# Reshaping a nanobody against a thioredoxin family protein

A cysteine from the hallmark cysteine pair of the thioredoxin fold marks the binding site on this target, a thioredoxin family protein from Bacillota. The binder is a nanobody (VHH) of 125 residues. Nothing here comes from a binding experiment: every structure and outcome is computed.

Target sequence: MKEITYFYLKGCPYCRKADVLIERLIGENPHFADIPITKIEESENPEIAESYDYYYVPCLWIGQEKLHEGAPTKEQMRKALERALEE

Starting nanobody: DVQLVESGGGSVQAGGSLRLSCAASGKVFRIYIMGWFRQAPGKEREGVAAGFRKFPDTYYADSVKGRFTVSLDNAENTVYLQMNSLKPEDTALYYCAAGTTLSYDILEPYVYDYWGQGTQVTVSS

This is the structural model for those sequences.
Amino acid sequence: MKEITYFYLKGCPYCRKADVLIERLIGENPHFADIPITKIEESENPEIAESYDYYYVPCLWIGQEKLHEGAPTKEQMRKALERALEE
Amino acid sequence: DVQLVESGGGSVQAGGSLRLSCAASGKVFRIYIMGWFRQAPGKEREGVAAGFRKFPDTYYADSVKGRFTVSLDNAENTVYLQMNSLKPEDTALYYCAAGTTLSYDILEPYVYDYWGQGTQVTVSS
């Protein structure tokens, strides 16, 4: 499985929605719980965040592959988690 | 660090439309909120419309809902205010503002760190 890098902003409602959706998806498929997710608050880590090519949060990555950017749906979060489980 | 330049103000008849633009330059990656404020003579500066650079939510004063639309273009570092169905009471000096701290008091002047010089909008009856 692969590590997800997850950029967020404290106080962002779409980031809170992404967190809730990921938790719900883990409850539906326990294999998602094994995925390492590194959450990075972009305002506290501007140099790291600037090295990635995105505008909106939440933004999810595997290495330099962008999985998601912006307001999330459950299906978008599921696809990101499924991508991390792939070989 | 951040400079804001407004344009697009002018005079229009009641019922008309104007589009304001505000170009941001400098350290724009530090901006998290942008908005439009207005001040009529003898009145306090009031929030009109504002949004977030990092997600698509926008907020409006009740007096302009349905008539004004704020939009942000992150590629151009520009915020726009489309003003439709203008009324004489919309006459004011309109200011662009930018803030470096994420806040949901986004129509309140105190959360903003940078201000433009203002552009006059005059609506005649």
């Amino acid at each position: 499985m692969k590590e997800i890098t997850y950029f967020y902003l404290k106080g962002c409602p779409y980031c809170r929605k992404a967190d809730v959706l990921i938790e719900r998806l883990i409850g539906e498929n326990p294999h998602f719980a094994d995925i390492p997710i590194t959450k990075i608050e972009e305002s506290e880590n501007p140099e790291i965040a600037e090295s990635y090519d995105y505008y909106y949060v939440p933004c999810l990555w595997i290495g330099q592959e962008k999985l998601h950017e912006g307001a999330p749906t459950k299906e978008q979060m599921r696809k990101a988690l499924e991508r991390a489980l792939e070989e | 660090d951040v400079q804001l330049v407004e344009s697009g103000g002018g005079s229009v008849q009641a019922g008309g439309s104007l589009r304001l633009s505000c170009a941001a330059s400098g350290k724009v990656f530090r901006i998290y909120i942008m908005g439009w404020f207005r001040q009529a003579p003898g009145k306090e500066r009031e929030g009109v419309a504002a949004g977030f650079r990092k997600f698509p939510d926008t907020y409006y004063a009740d007096s302009v809902k349905g008539r004004f639309t704020v939009s942000l273009d992150n590629a151009e570092n520009t915020v726009y205010l489309q003003m439709n169905s203008l009324k004489p009471e919309d006459t004011a000096l309109y200011y662009c503002a930018a803030g470096t701290t994420l806040s949901y008091d986004i129509l309140e002047p105190y959360v903003y760190d940078y201000w433009g010089q203002g552009t006059q909008v005059t609506v005649s009856s």

Residues are numbered sequentially along each chain, without an antibody numbering scheme. At the start, the nanobody's CDR2 loop meets target Cys12, Pro13, Tyr14 and the nearby loops, with further contacts from CDR1, CDR3 and the framework. Each candidate carries swaps in the nanobody and is compared with the working design, the best one so far.

## 1. Tyr32 to Phe

Tyr32 in CDR1 rests against target Leu9. What happens when it loses its hydroxyl group?

Prediction: The swap is predicted to be harmful and is dropped. Phe32 keeps the contact with target Leu9 and adds one with Ser43, so the contacts do not account for the setback.

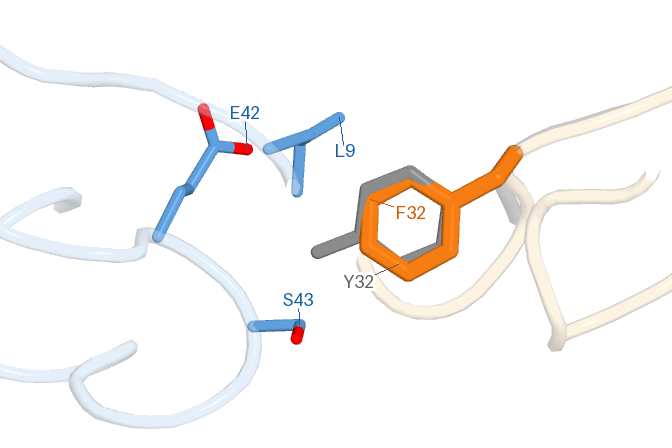
Tyr32 to Phe near target Leu9, Glu42 and Ser43, with the old side chain gray, the new one orange and target residues blue. The close-ups each come from a single predicted structure, whose polar contacts are dashed; the discussion ignores those that don't recur across predictions.

## 2. Phe29 to Glu and Lys54 to Met

Phe29 in CDR1 leans on target Glu50. Lys54 in CDR2 lies against target Leu9 and Glu42, forms a salt bridge with Glu42, and hydrogen-bonds to the backbone of Tyr55, while its own backbone pairs with that of target Val57. How does the double swap fare?

Prediction: It is predicted to be very harmful, leaving no reliable binding pose, and is dropped. Methionine cannot form the salt bridge, and Glu29 could repel target Glu50. Either swap or both may be responsible.

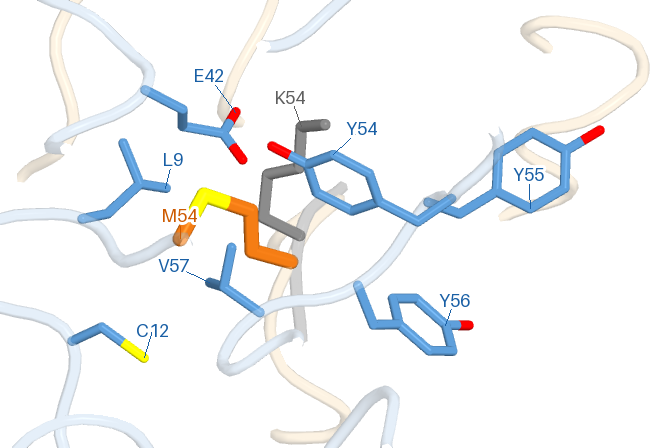
Lys54 to Met, laid onto the earlier design's pose, near target Leu9, Glu42, Tyr55 and Val57.

## 3. Lys54 to Trp

Lys54 links the nanobody to target Leu9, Glu42, Tyr55 and Val57. What does a large aromatic side chain do here?

Prediction: This swap alone is predicted to be very harmful, and lysine stays. The model finds no convincing placement for the nanobody. Tryptophan probably fits poorly in a space suited to a slender chain, and it offers target Glu42 no positive charge.

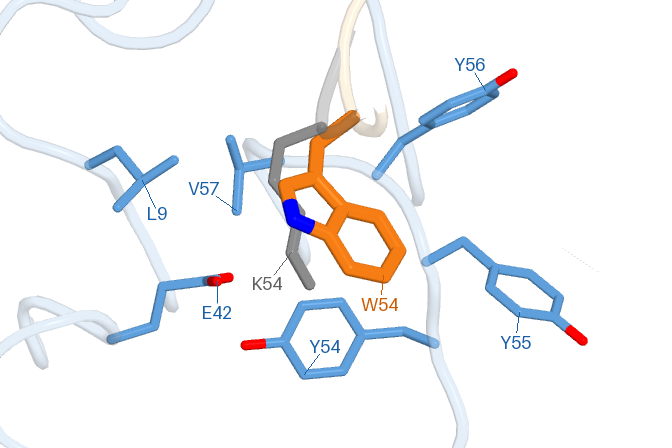
Lys54 to Trp, laid onto the earlier design's pose, near target Leu9, Glu42, Tyr55 and Val57.

## 4. Thr101 to Tyr

Thr101 in CDR3 has no lasting contact with the target. What follows from enlarging it?

Prediction: The candidate is set aside, as tyrosine is predicted to be harmful. Tyr101 also makes no consistent target contact. The ring might disturb the shape of CDR3, but the contacts give no explanation.

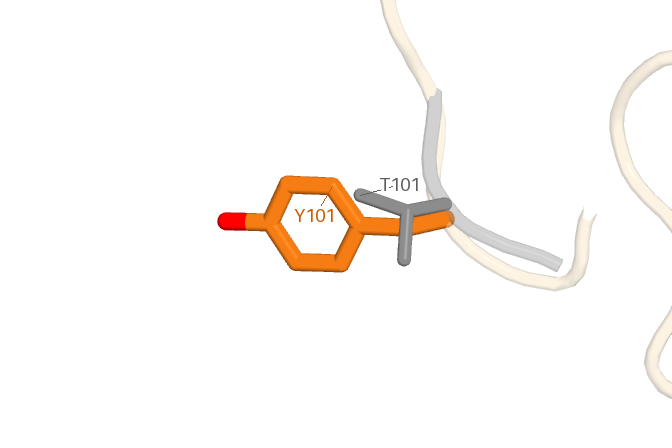
Thr101 to Tyr, with no target residue close enough to be drawn.

## 5. Arg53 to Thr

Arg53 in CDR2 only grazes target Tyr55 and Tyr56. How does a short, uncharged side chain compare?

Prediction: Threonine is predicted to be helpful and enters the working design. It grazes the same tyrosines. Nanobody Phe29 gains a contact with target Ala49, while Lys54 loses its hydrogen bond to target Tyr55. The benefit may be indirect, arising from how CDR2 settles.

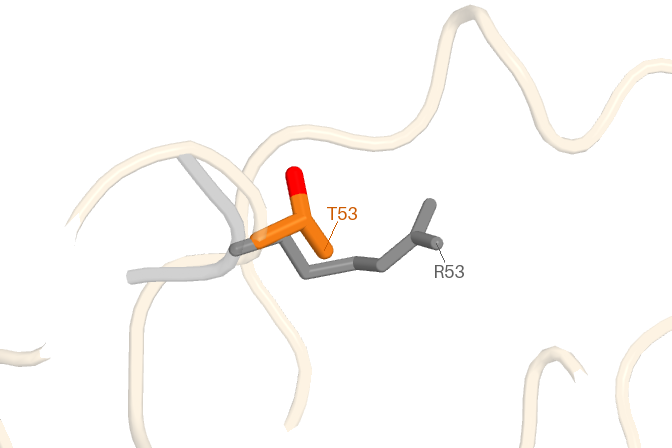
Arg53 to Thr, with no target residue close enough to be drawn.

## 6. Thr53 to Leu

The new Thr53 has only glancing contact with target Tyr55 and Tyr56. What if it becomes larger and more hydrophobic?

Prediction: Leucine is predicted to be very harmful, so threonine remains. Leu53 still just brushes the tyrosines. Nanobody Tyr32 gains a hydrogen bond to target Glu42, and Lys54 recovers its bond to target Tyr55 but no longer packs against Glu42. These mixed changes do not explain so large a loss. Nor does size alone, since the longer arginine fared better than leucine.

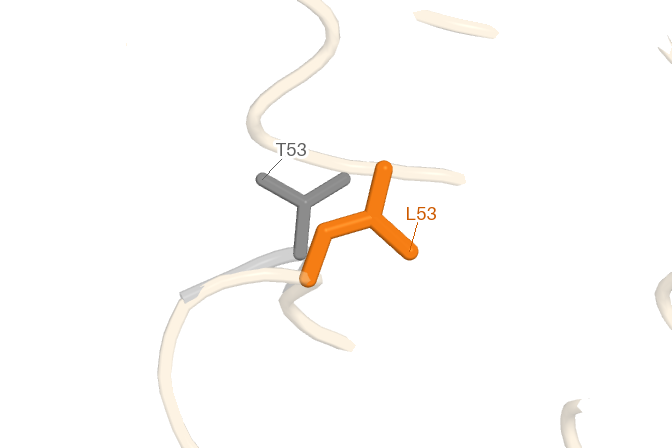
Thr53 to Leu, with no target residue close enough to be drawn.

## 7. Phe55 to Glu

Phe55 in CDR2 covers target Cys12, Pro13 and Tyr14. What is the effect of an acidic side chain here?

Prediction: No dependable pose emerges from this swap, which is predicted to be very harmful and is discarded. The patch is largely nonpolar, so glutamate likely gives up the ring's packing and brings a charge with no partner.

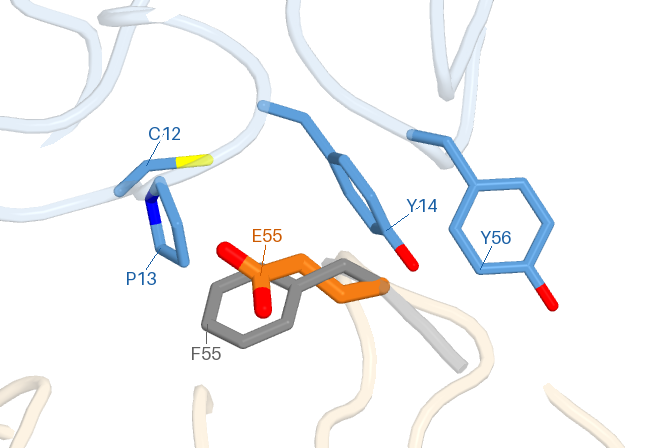
Phe55 to Glu near target Cys12, Pro13, Tyr14 and Tyr56.

## 8. Tyr32 to Asp and Pro56 to Val

In the working design, Tyr32 touches target Leu9 and Ser43, and Pro56 in CDR2 sits against target Tyr56. What do these swaps do together?

Prediction: The pair is predicted to be very harmful and is dropped, with the nanobody's placement left uncertain. Asp32 would put a negative charge near target Glu42, and losing proline could loosen CDR2. Their separate effects are unknown.

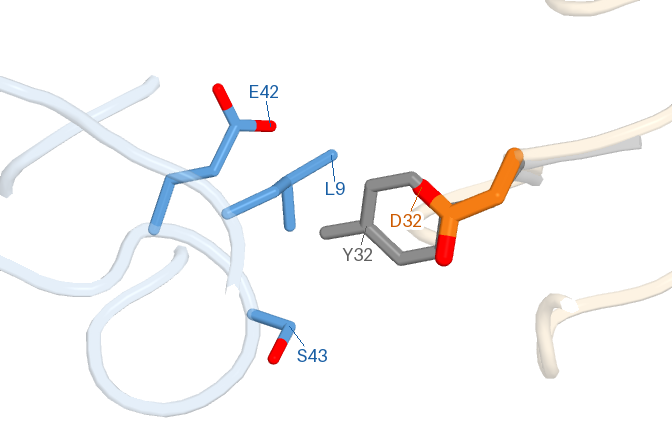
Tyr32 to Asp, laid onto the earlier design's pose, near target Leu9, Glu42 and Ser43.

## 9. Thr100 to Lys

Thr100 in CDR3 makes no regular contact with the target. Does a positive charge here change anything?

Prediction: The swap is predicted to be harmless, but it brings no gain and is not kept. Lys100 finds no stable partner, which probably explains its lack of effect. Elsewhere, nanobody Lys54 regains its hydrogen bond to target Tyr55, and Phe29 loses a contact with target Pro46.

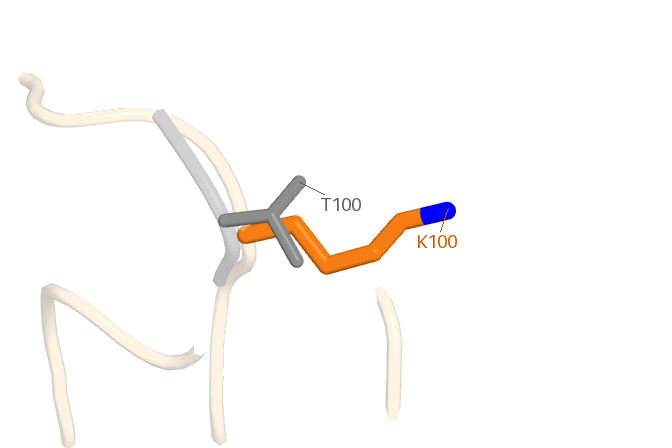
Thr100 to Lys, with no target residue close enough to be drawn.

## 10. Phe55 to Trp

Phe55 lies across target Cys12, Pro13 and Tyr14. How does a larger ring system fare?

Prediction: Tryptophan is predicted to be helpful and is carried forward. Trp55 keeps those contacts and also reaches target Leu9, suggesting that its broader face covers the nonpolar patch more fully. Nanobody Lys54 recovers its hydrogen bond to target Tyr55, while Leu102 moves off target Gly11.

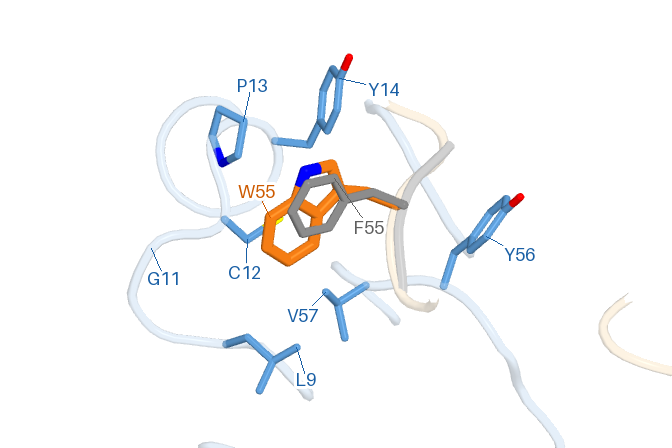
Phe55 to Trp near target Leu9, Gly11, Cys12, Pro13, Tyr14 and Val57.

## 11. Tyr32 to Phe

Tyr32 contacts target Leu9 and Ser43. What does removing its hydroxyl do now that Thr53 and Trp55 are present?

Prediction: This time the swap is predicted to be harmless, and the working design stays as it is. Phe32 touches the same target residues. The contrast with the first candidate suggests that a swap's effect depends on the surrounding sequence.

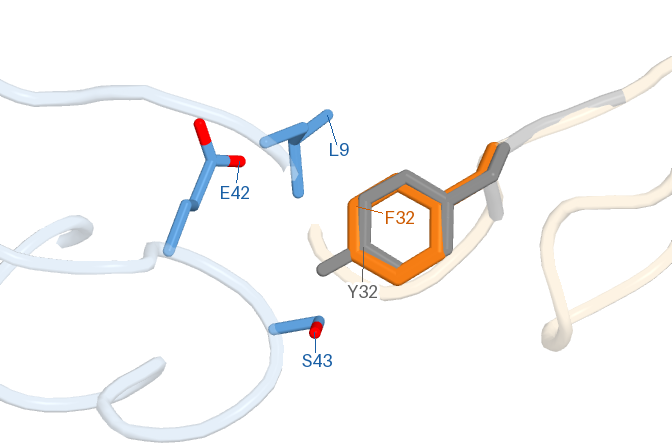
Tyr32 to Phe near target Leu9, Glu42 and Ser43.

## 12. Tyr32 to Lys and Leu102 to Val

Tyr32 rests on target Leu9 and Ser43, and Leu102 in CDR3 also meets Leu9. What comes of adding a charge at one position and shortening the other?

Prediction: Together the swaps are predicted to be helpful, and both are kept. Lys32 stays against target Leu9, leaves Ser43 and forms a salt bridge with Glu42. Val102 only skims target Leu9, Lys10 and Gly11. The new salt bridge is a plausible source of the gain, but neither swap is tested alone.

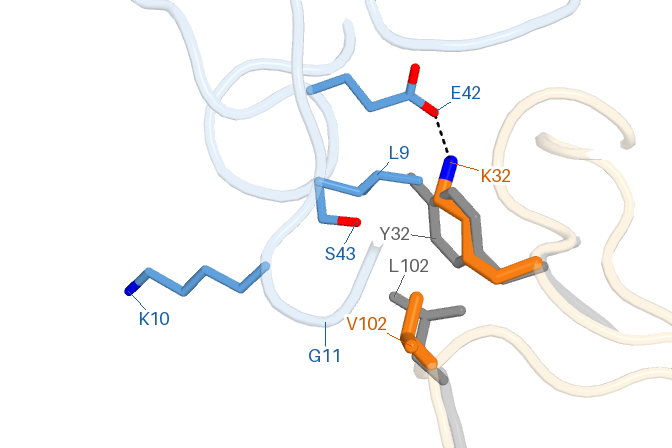
Tyr32 to Lys and Leu102 to Val near target Leu9, Lys10, Gly11, Glu42 and Ser43.

## 13. Lys54 to Arg

Lys54 lies along target Leu9, pairs with Glu42, and hydrogen-bonds to the backbone at Tyr55 and Val57. How does another basic residue compare?

Prediction: Arginine is predicted to be harmless, though with no advantage it is not adopted. It preserves all these interactions and also packs against target Tyr55. Nanobody Phe29 gains contact with target Glu42, and Arg30 loses contact with target Pro46. A long, positively charged side chain appears to be what this position needs.

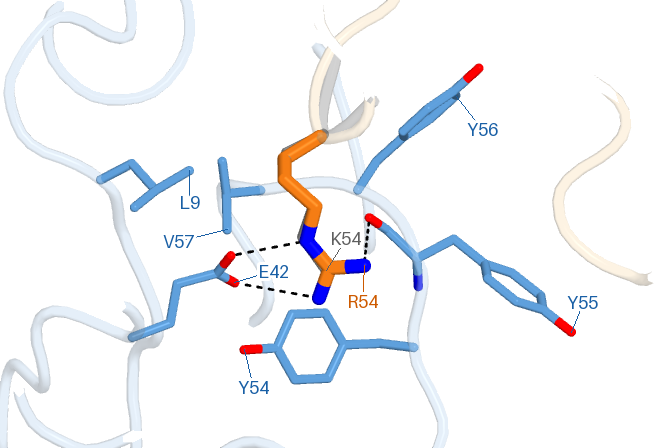
Lys54 to Arg near target Leu9, Glu42, Tyr55 and Val57.

## 14. Arg30 to Met

Arg30 in CDR1 leans against target Pro46. What happens with an uncharged chain in its place?

Prediction: The working design is unchanged, as methionine is predicted to be harmless but no better. Met30 has no persistent target contact, while nanobody Phe29 picks up one with target Glu42. The contact with Pro46 from position 30 seems to contribute little.

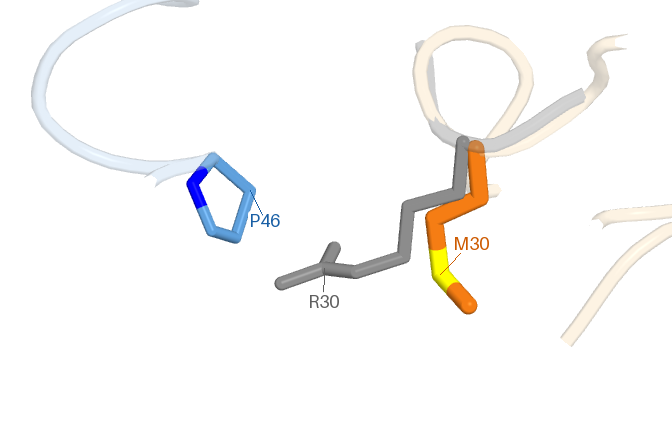
Arg30 to Met near target Pro46.

## 15. Lys54 to Trp and Tyr104 to His

Lys54 engages target Leu9, Glu42, Tyr55 and Val57, and Tyr104 in CDR3 hydrogen-bonds to the backbone of target Gly11. How does this combination fare?

Prediction: It is predicted to be very harmful, yields no trustworthy pose and is dropped. Trp54 had a similar effect alone and could explain the whole loss, so little can be learned about His104.

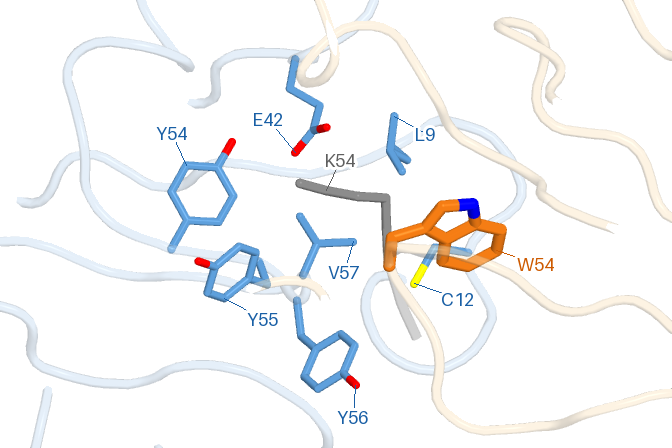
Lys54 to Trp near target Leu9, Glu42, Tyr55 and Val57.

## 16. Trp55 to Phe and Tyr104 to Gly

Trp55 now spans target Leu9, Gly11, Cys12, Pro13, Tyr14 and Val57, while Tyr104 bonds to the Gly11 backbone. What follows when both side chains shrink?

Prediction: The candidate is discarded because the pair is predicted to be very harmful, with no well-defined complex. Phe55 supported a pose in earlier designs, which casts suspicion on losing Tyr104 and its hydrogen bond. That swap is not isolated, however, and the losses may compound.

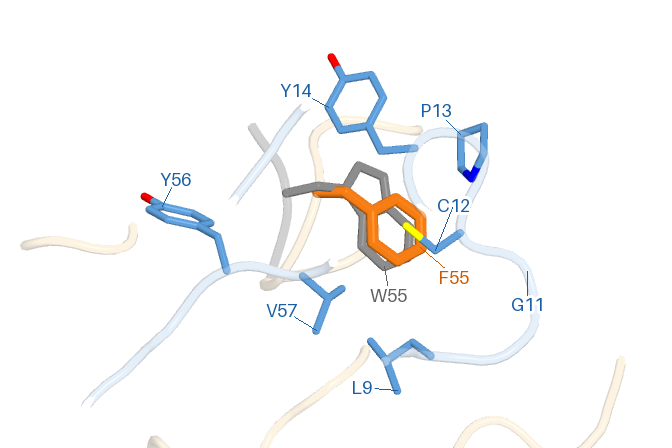
Trp55 to Phe near target Leu9, Gly11, Cys12, Pro13, Tyr14 and Val57.

## 17. Phe29 to Lys and Lys54 to Gly

Phe29 sits against target Pro46, Ala49 and Glu50, and Lys54 contacts target Leu9, Glu42, Tyr55 and Val57. What results from a charge at position 29 and no side chain at 54?

Prediction: These swaps are predicted to be harmful and are not kept. Lys29 touches only target Glu50, and Gly54 retains just the backbone hydrogen bond to target Val57. Nanobody Tyr104 gains packing against target Gly11. The lost salt bridge and thinner packing probably outweigh that gain, though the swaps' shares cannot be separated.

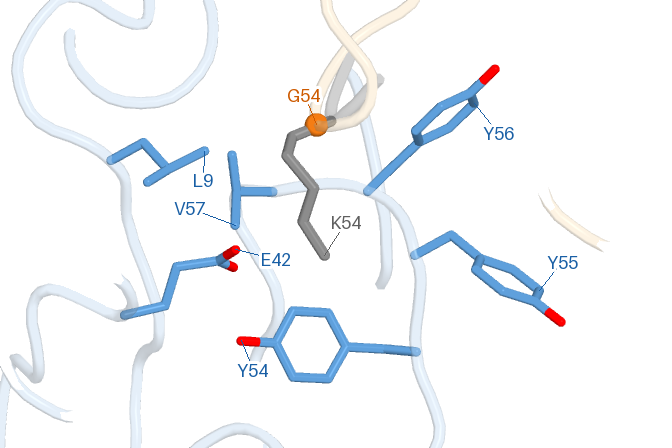
Lys54 to Gly near target Leu9, Glu42, Tyr55 and Val57.

## 18. Trp55 to Leu

Trp55 covers target Leu9, Val57 and the stretch from Gly11 to Tyr14. How does an aliphatic side chain compare?

Prediction: Leucine is predicted to be very harmful, so tryptophan stays. The nanobody has no credible pose. Hydrophobicity alone appears insufficient, and the patch probably needs a broad, flat aromatic face.

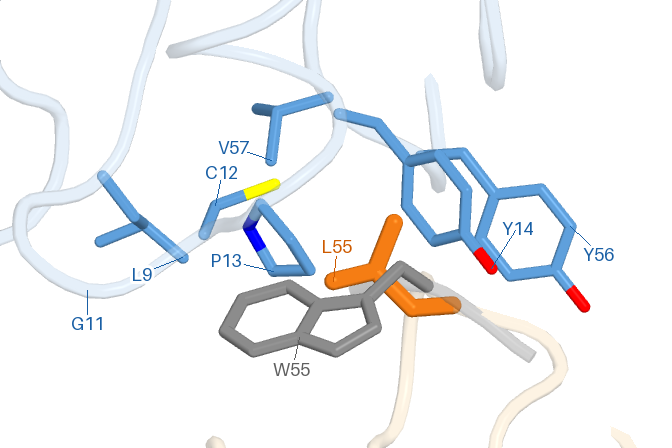
Trp55 to Leu, laid onto the earlier design's pose, near target Leu9, Cys12, Pro13, Tyr14 and Val57.

## The resulting design

The best design is candidate 12, which combines Tyr32 to Lys, Arg53 to Thr, Phe55 to Trp and Leu102 to Val. It is predicted to be far better than the starting nanobody, and its interface is modelled with confidence.

Final nanobody: DVQLVESGGGSVQAGGSLRLSCAASGKVFRIKIMGWFRQAPGKEREGVAAGFTKWPDTYYADSVKGRFTVSLDNAENTVYLQMNSLKPEDTALYYCAAGTTVSYDILEPYVYDYWGQGTQVTVSS

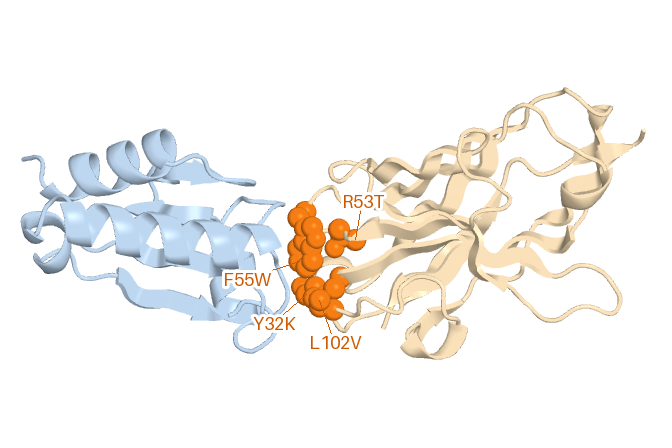
The whole final complex, with the target pale blue, the nanobody pale orange and side chains that differ from the start as orange spheres.

## What this target wants from a binder

The predictions favor an interface built on nanobody positions 54 and 55. Position 55 needs a large aromatic side chain over target Cys12, Pro13 and Tyr14, with tryptophan preferred to phenylalanine. Position 54 needs lysine or arginine to lie along target Leu9 and pair with Glu42. Lys32, introduced alongside Val102, offers Glu42 another positive partner, and threonine is the best residue tried at position 53.

In supporting roles, nanobody Phe29 meets target Pro46, Ala49 and Glu50, and Tyr104 bonds to the backbone of target Gly11. Nanobody Pro56, Asp57 and framework Asn74 contact target Tyr56, Tyr14 and Tyr55, respectively. None of these is tested alone, so keeping them is the cautious choice. Positions 30 and 100 tolerate the swaps tried.

The predictions argue against glutamate or leucine at nanobody position 55, tryptophan at 54, leucine at 53 and tyrosine at 101. Less certainly, because the evidence comes from paired swaps, they also discourage other uncharged residues at 54 and acidic side chains near target Glu42 and Glu50.